The target is a transcriptional repressor SmtB homolog from Actinomycetes: MDEVASAIADPVRREILELLRGTRLTAGEIAGHFPISRPAISRHLRVLRDSGLVHYELVGRQRYYRLDTAPFEALTRWLTGFAEAASWKRHLDALDTEVYRTRRERRTADDATAADHTTTQENTA

The starting binder is an antibody Fv: VH: QVQLVQSGAEVKKPGASVKVSCKGSGYDFSVGYMHWVRQAPGQRLEWIGEIFPSDGSTKYNQKFKGRVTLTVDISASTAYMELSSLRSEDTAVYYCARPRGYTSSNYFEIWGQGTLVTVSS VL: DVVMTQSPLSLPVTPGEPASISCRSSQSLLDDEGINDLNWYLQKPGQSPQLLIYGASTRASGVPDRFSGSGSGTDFTLKISRVEAEDVGVYYCMQAVELPFTFGQGTKVEIK

Predicted structure:
Amino acid sequence: MDEVASAIADPVRREILELLRGTRLTAGEIAGHFPISRPAISRHLRVLRDSGLVHYELVGRQRYYRLDTAPFEALTRWLTGFAEAASWKRHLDALDTEVYRTRRERRTADDATAADHTTTQENTA
Amino acid sequence: QVQLVQSGAEVKKPGASVKVSCKGSGYDFSVGYMHWVRQAPGQRLEWIGEIFPSDGSTKYNQKFKGRVTLTVDISASTAYMELSSLRSEDTAVYYCARPRGYTSSNYFEIWGQGTLVTVSS
Amino acid sequence: DVVMTQSPLSLPVTPGEPASISCRSSQSLLDDEGINDLNWYLQKPGQSPQLLIYGASTRASGVPDRFSGSGSGTDFTLKISRVEAEDVGVYYCMQAVELPFTFGQGTKVEIK
């Protein structure tokens, strides 16, 4: 997780990952998208490989770099945990508002909350 | 501690098949290539192929084309090498091997203990 | 296929003395990241191979500093500054720039 977080902290590396969505590219093809030196691109690729976000396959001696999103899973779960906590706070705040308006008759907020307004935190993905 | 533990020795007749297992422990089995290498008695090491467990993609040494199949069972943390149509020259110790810490690394830091496969009439 | 050629094939040594093993490839091993993809392994009697050097010159974890690798392109050398009894075994170079990966013939190092 620390290696993944460090790998994506750099804007060039994030752009490389975007280029590799659903495709594979050589280091030369990747470098063609950036105004930086080929050795600098190679160092970025090494950092991405060390994090597990990128691997390469050999065809003959040509390296084709490819995205592997599996290492994102732990980071995504950790980040989603914060979004769930925020969702719970909004959920509790909504319940408090209902209690303030009609303190005794609004016990249905718990029932409605189970079904209705906090359907998921997918918008924070 | 990262370890690769292989299945035991096998004795086979020509024309049969063998399936060698390699169980990984101490690391995320889905991360990084698994390689297979063999060594016939008194001979050099010979690369057989590789598999990327995350997507099951494989590359094979053309020398073994059509006779070797590499697979993984991620839930069991186990890689398999099956070699068919065995010949006496397939008598060798078969190793699984992998890099440490790099998903695309091409050096073998972790090796299984080896599995002797003997093919004789 | 890239052909790997080692010399010598047999190397009797006296403990405490230096040893040197040559590995030559039929093609350059320089990859598109600027690394020479040449690895050295030691196979001690009755054991699995163990990695000594990768990237031509980088020692693997736990490998004593008496082992050093050098070279580039097609010519590579493994040196042992002072051979110890535990260094007995067969040394292999391996190219990893191109599939299939290929090994040298091996150099058998023995204490005499």

The site centres on target strand residues H55 to L58 and Q62 to L67, the turn carrying R61, and nearby D50, G52, D68, A70 and P71. Binder residues are marked heavy or light and numbered sequentially along each chain; unmarked residues belong to the target. All structures and binding outcomes here are computed, not measured. Each variant is made from the working design, the best one so far, and compared with it.

Q: Heavy Y102 grazes D50, while light E33 rests on S42, forms salt bridges with R49 and R63, and hydrogen-bonds to Y65. What does heavy Y102V + light E33L do to binding?

A: Nothing notable; predicted binding holds steady, and the starting design stays. Heavy V102 meets S51, and light L33 lies against S42, L45, R46 and Y65. In this pairing, the added packing may offset the lost salt bridges.

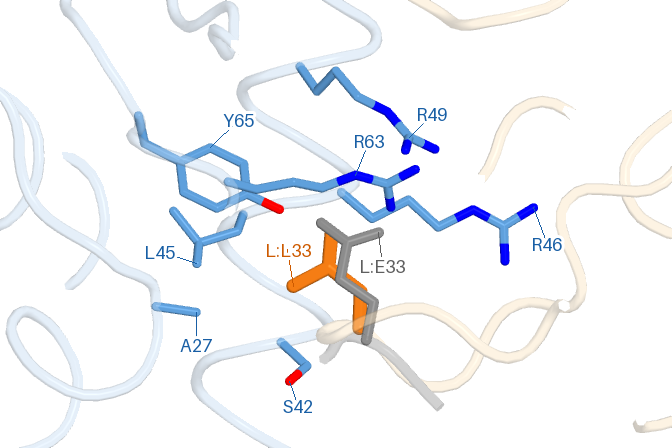
Light E33L near S42, R49 and Y65, with the old side chain gray, the new one orange and target residues blue. Only one of the repeated predictions is pictured each time, with dashes for its possible hydrogen bonds; the text follows the consensus of the predictions, so the two can differ.

Q: Light D32 leans on R63 and hydrogen-bonds through its backbone to R38 and S42, and light V97 sits against R61. Up, down, or flat: binding after light D32N + light V97Q?

A: Sharply down, in the prediction. No reliable pose emerges, so new contacts are unknown. Polar glutamine may be a poor substitute for a compact valine against R61, though the replacements are not separated.

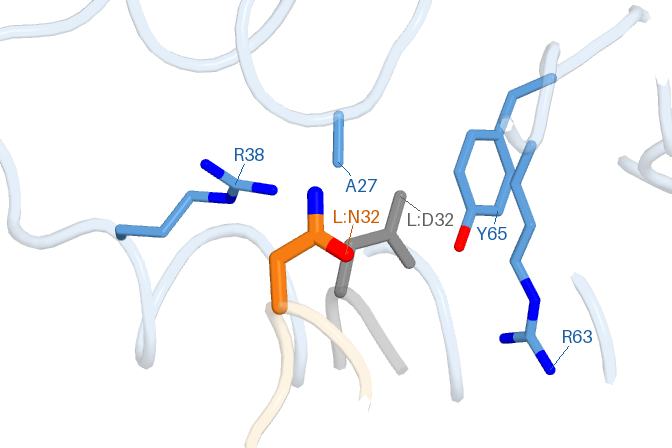
Light D32N laid onto the earlier pose, near R38 and R63.

Q: Heavy T103 touches G52, and light E98 lies along G60 and R61. Would swapping the working design for heavy T103Y + light E98Q improve binding?

A: No, it is a large predicted setback, with no dependable placement on the target. A tyrosine ring may be too bulky where threonine approaches the backbone at G52.

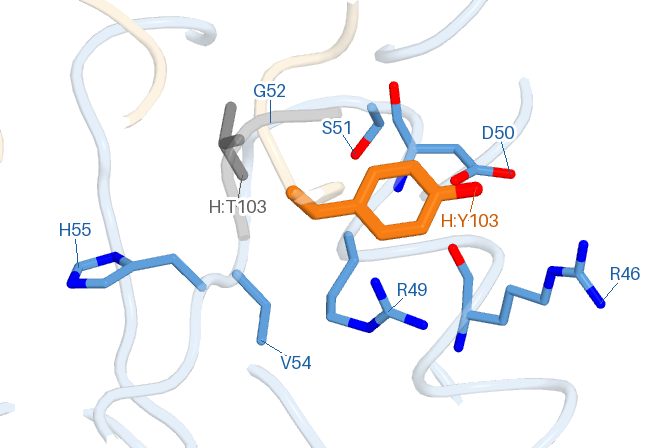
Heavy T103Y laid onto the earlier pose, near D50, S51 and G52.

Q: Light E33 pairs with R49 and R63, and light V97 contacts R61. What happens to binding in the light E33Q + light V97D variant?

A: It likely falls a long way, and the complex becomes uncertain. Glutamine cannot keep the salt bridges, while aspartate puts a charge, costly to strip of water, at a nonpolar contact. Either could be responsible.

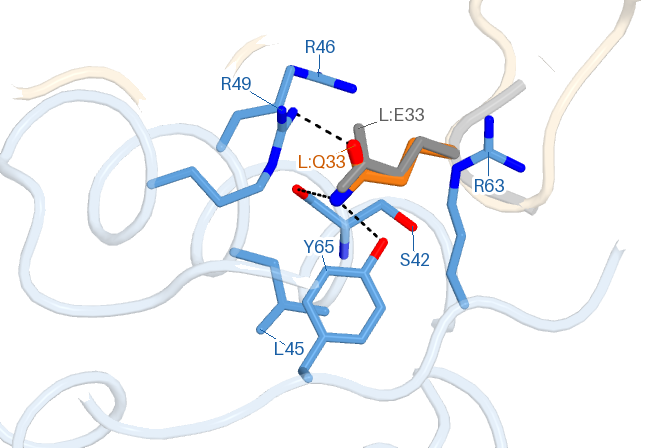
Light E33Q beside R49, R63 and Y65.

Q: Heavy S104 rests on H55, and heavy N106 hydrogen-bonds to Y56. How does heavy S104G + heavy N106E rate as a modification?

A: Very harmful, most likely. The antibody finds no convincing position. Glycine may loosen the third heavy loop, and glutamate brings extra length and charge to the edge of the target strand.

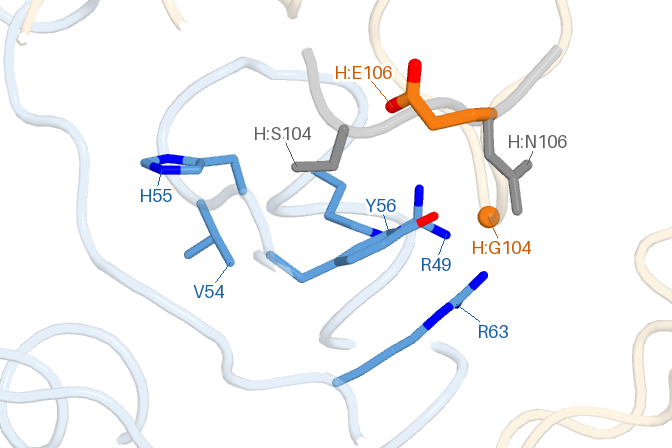
Heavy S104G + heavy N106E laid onto the earlier pose, near H55 and Y56.

Q: Heavy T103 meets G52, light D32 contacts R38, S42 and R63, light D37 pairs with R63, and light L99 touches L58 and G60. What does heavy T103I + light D32E + light D37T + light L99I do to binding?

A: It greatly weakens predicted binding and leaves no trustworthy pose. Losing the acid at light 37, a partner for R63, is one plausible cause among these simultaneous changes.

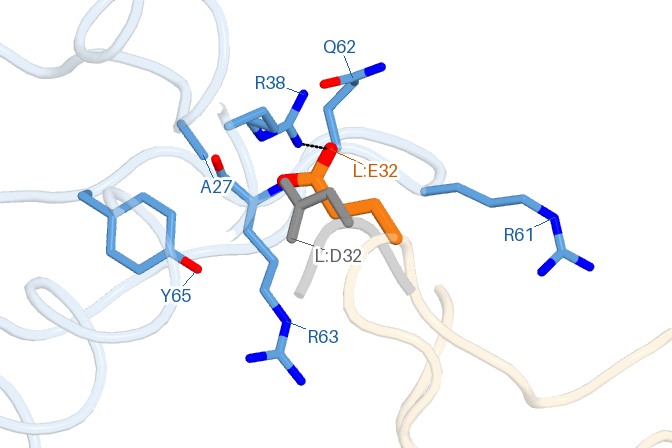
Light D32E near R38, Q62 and R63.

Q: Neither heavy D28 nor heavy Y107 has a lasting target contact. Up, down, or flat: binding after heavy D28N + heavy Y107T?

A: Up, as modelled, and this becomes the working design. Neither new residue holds the target, although heavy Y102 now settles against S51. The benefit may be indirect, perhaps through loop shape.

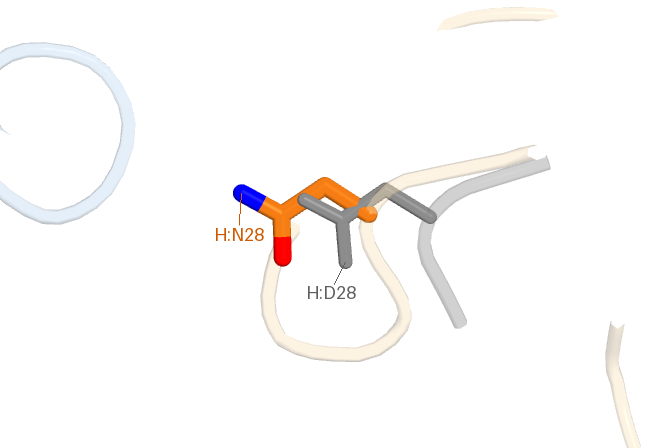
Heavy D28N, with no target residue close enough to draw.

Q: Heavy Y33 hydrogen-bonds to the Y56 backbone and light L99 touches L58, while heavy P99 and heavy R100 make no stable contact. Would adopting heavy Y33F + heavy P99Y + heavy R100F + light L99M improve binding?

A: No, a major setback is predicted, and the pose is unresolved. Phenylalanine lacks the hydrogen-bonding hydroxyl of heavy Y33, and new rings at the base of the third heavy loop could distort it.

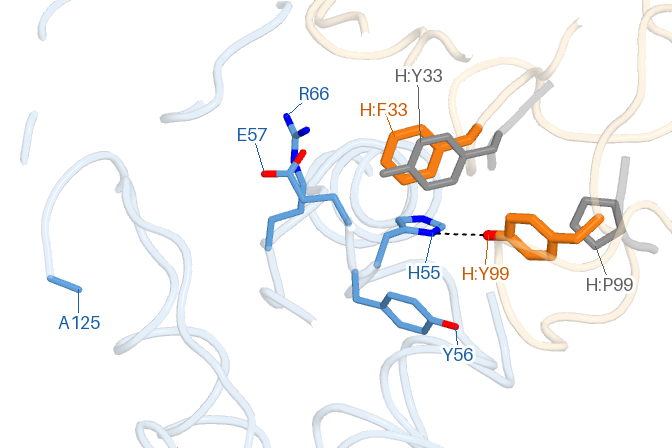
Heavy Y33F + heavy P99Y near H55, Y56 and E57.

Q: Light E33 now pairs with R46, R49 and R63 and hydrogen-bonds to Y65, while light F101 rests on L58. What happens to binding in the light E33L + light F101Y variant?

A: It likely goes down. Light L33 fits against S42, L45 and Y65, and light Y101 still meets L58. The same leucine was tolerated earlier in different company, so the cost may lie in the added hydroxyl or in salt bridges whose loss now goes uncompensated.

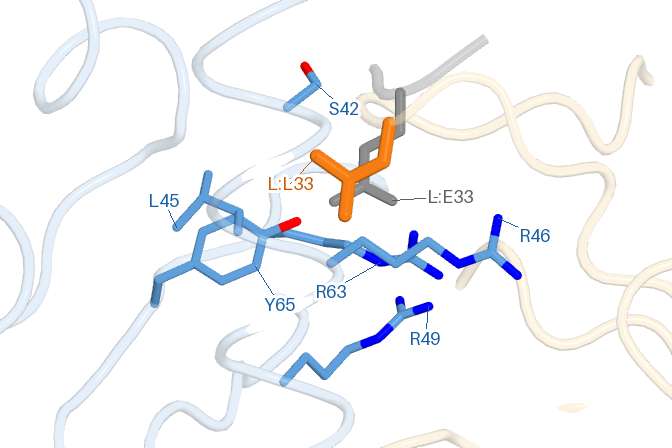
Light E33L among S42, L45, R46 and Y65.

Q: Heavy N106 hydrogen-bonds to Y56, and light D32 holds R38 by a salt bridge and a backbone hydrogen bond. How does heavy N106G + light D32N rate?

A: Harmful, most likely. Light N32 gains a hydrogen bond to Q62, but heavy G106 lets go of the target. The bonds from heavy Y33 to Y56 and light L30 to R61 also vanish, suggesting a wider shift that outweighs the gain.

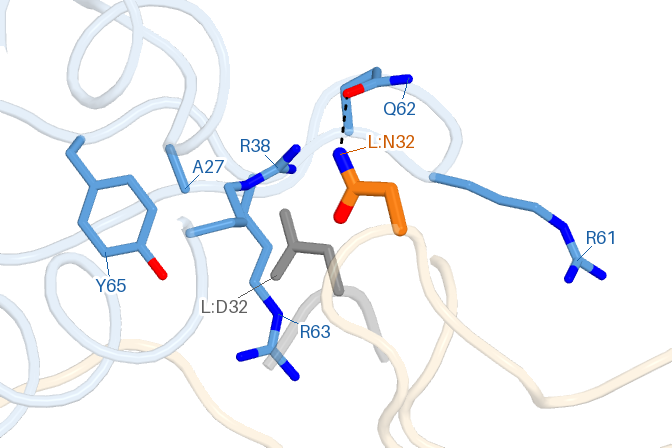
Light D32N near R38, R61 and Q62.

Q: Heavy S30 brushes D68, heavy M34 has no regular contact, light D37 pairs with R63, and light E98 lies on G60 and R61. What does heavy S30A + heavy M34L + light D37E + light E98Q do to binding?

A: It strengthens predicted binding, and all four replacements carry forward. Light E37 keeps the R63 salt bridge, light Q98 stays on R61, and the heavy replacements touch little or nothing. Elsewhere, heavy V31 gains A70, heavy S57 gains R66 and heavy Y102 gains H55, while heavy N106 loses its bond to Y56. The longer acid may let the antibody reseat while holding R63, but no replacement can be credited alone.

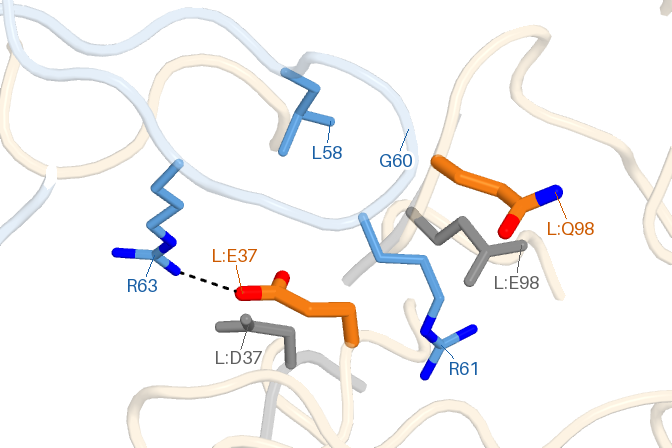
Light E98Q + light D37E near G60, R61 and R63.

Q: Heavy V31 nestles among G52, A70 and P71, and heavy S104 skims Y56. Heavy S54 hydrogen-bonds to D68, and light D32 to Q62. Up, down, or flat: binding after heavy V31Y + heavy S54I + heavy S104G + light D32F?

A: Far down, by prediction, with no credible pose. Isoleucine and phenylalanine cannot make side-chain hydrogen bonds, and tyrosine may overfill the valine's niche.

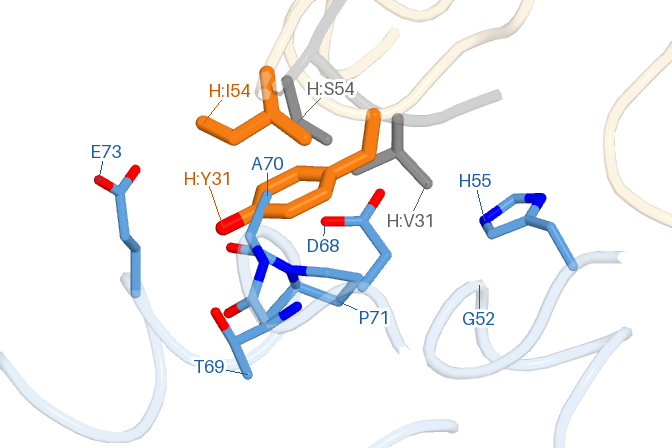
Heavy V31Y + heavy S54I laid onto the earlier pose, near D68, A70 and P71.

Q: Heavy P53 has no persistent contact, and light D32 hydrogen-bonds to Q62. Would swapping the working design for heavy P53L + light D32N improve binding?

A: Yes, an improvement is expected, and both are kept. Light N32 packs against and bonds to Q62, and also hydrogen-bonds to the backbones of R61 and R63. Heavy L53 stays off the target, but the heavy G32 backbone reaches D68, and heavy Y33 trades Y56 for E57 and R66. Unlike aspartate, asparagine can donate a side-chain hydrogen bond, which may suit this exposed backbone. Since it also appeared in two weaker variants, context or heavy L53 probably matters.

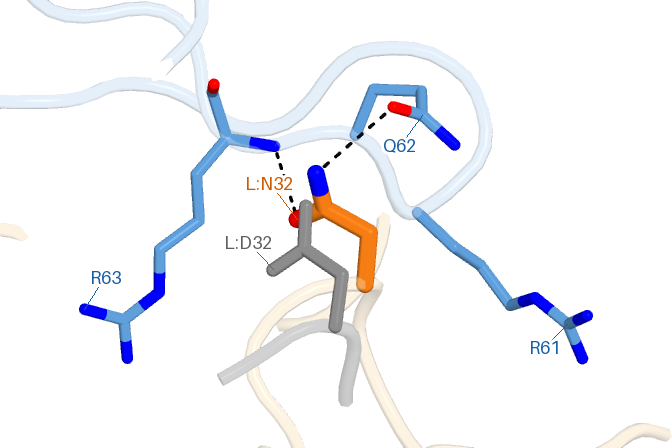
Light D32N beside R61, Q62 and R63.

Q: Heavy N28 only just reaches A70 and P71, while light N32 bonds along R61 to R63. What happens to binding in the heavy N28T + light N32D variant?

A: It likely stays put, and the working design is unchanged. Heavy T28 makes no lasting contact, light D32 merely brushes Q62 and R63, and heavy Y102 picks up S51. The asparagine's bonds therefore seem dispensable, hinting that heavy L53 contributed to the previous gain.

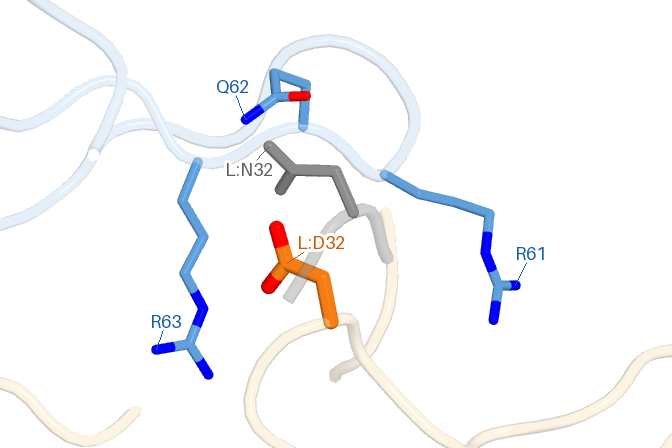
Light N32D beside R61, Q62 and R63.

Q: Heavy F52 lies against H55, R66 and D68, while light E33 rests on R63 and Y65 and hydrogen-bonds to the latter. How does heavy F52Y + light E33Y rate?

A: Severely harmful, most likely, and no pose can be trusted. An extra hydroxyl may crowd the heavy 52 site, and tyrosine at light 33 removes an acid from beside R63.

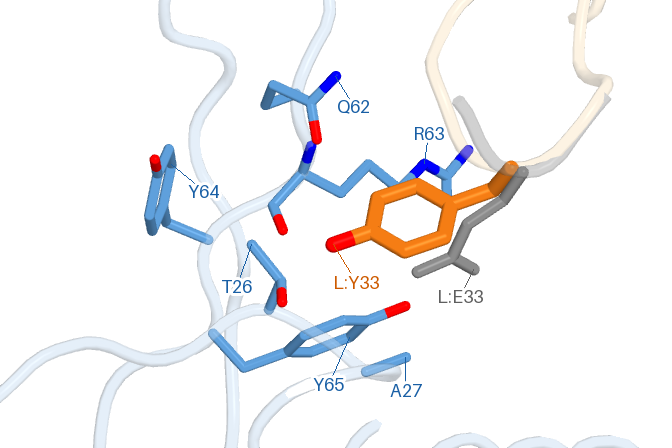
Light E33Y laid onto the earlier pose, near R63 and Y65.

Q: Heavy V31 contacts G52, A70 and P71, and light V97 contacts R61. What does heavy V31W + light V97I do to binding?

A: It weakens predicted binding greatly. Both residues keep their partners; heavy W31 adds H55 and a hydrogen bond to the G52 backbone, and light I97 adds L58. Heavy S54 loses its bond to D68. These contacts do not explain so large a drop, though the extra bulk may strain the fit.

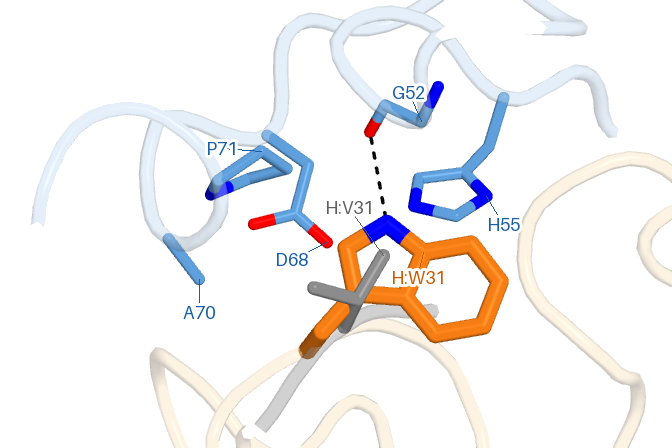
Heavy V31W near G52, H55, A70 and P71.

Q: Heavy K59 forms a salt bridge with E57, and light E33 engages R63 and Y65. Up, down, or flat: binding after heavy K59F + light E33I?

A: Steeply down, as computed. Heavy F59 loses hold of the target, and light I33 scarcely reaches R63 and Y65. Heavy Y33 slips from E57 back to Y56, and light N32 loses its R61 bond. Removing complementary charges from both chains probably unsettles the interface.

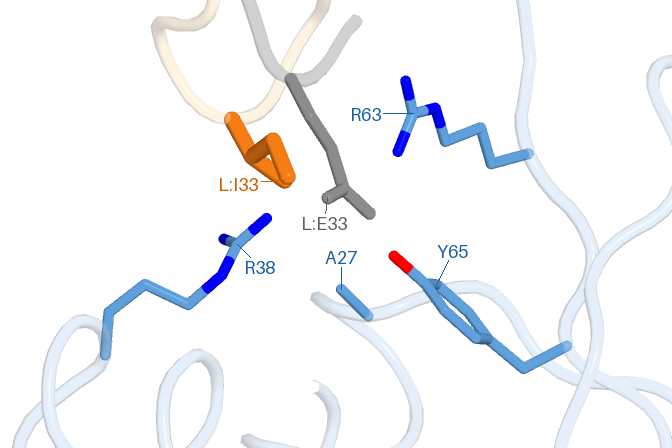
Light E33I near R38, R63 and Y65.

The best design overall carries heavy D28N + heavy S30A + heavy M34L + heavy P53L + heavy Y107T + light D32N + light D37E + light E98Q. It is predicted to bind far better than the start, with a confidently modelled interface.

Its sequence is: VH: QVQLVQSGAEVKKPGASVKVSCKGSGYNFAVGYLHWVRQAPGQRLEWIGEIFLSDGSTKYNQKFKGRVTLTVDISASTAYMELSSLRSEDTAVYYCARPRGYTSSNTFEIWGQGTLVTVSS VL: DVVMTQSPLSLPVTPGEPASISCRSSQSLLDNEGINELNWYLQKPGQSPQLLIYGASTRASGVPDRFSGSGSGTDFTLKISRVEAEDVGVYYCMQAVQLPFTFGQGTKVEIK

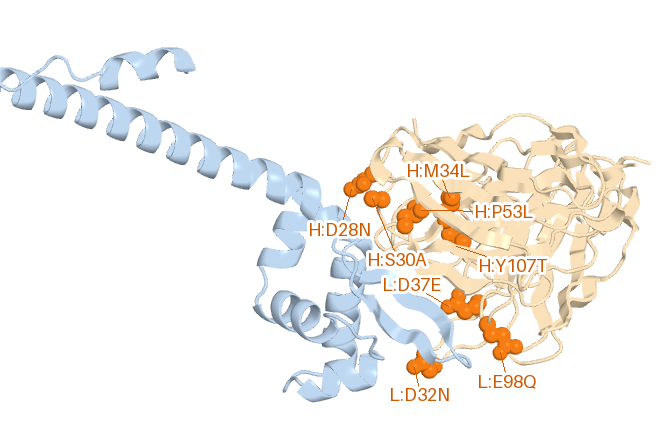
The final complex, with the target pale blue, the binder pale orange and side chains that differ from the start as orange spheres.

Q: What does this target want from a binder?

A: On the light chain, the predictions favor acids around R63: light D31 and light E37 form salt bridges with it, and light E33 lies alongside, bonding to Y65. They favor a compact light V97 against R61, and a small polar residue, asparagine or aspartate, at light 32.

On the heavy chain, they favor a small hydrophobic heavy V31 among G52, A70 and P71, and an aromatic heavy F52 against H55, R66 and D68. Polar partners surround these: heavy Y33 for E57 and R66, heavy S54 for D68, acidic heavy D55 for R66 and basic heavy K59 for E57. Heavy Y102 covers D50 and G52, while heavy S105 bonds to the Y56 backbone.

The predictions disfavor large rings at heavy 31, changes to light V97, and trading several polar partners for hydrophobic residues, although every such lesson comes from combined replacements. More contacts do not guarantee better predicted binding, and each improvement includes a residue with no stable target contact, so positions that support the loops deserve attention too.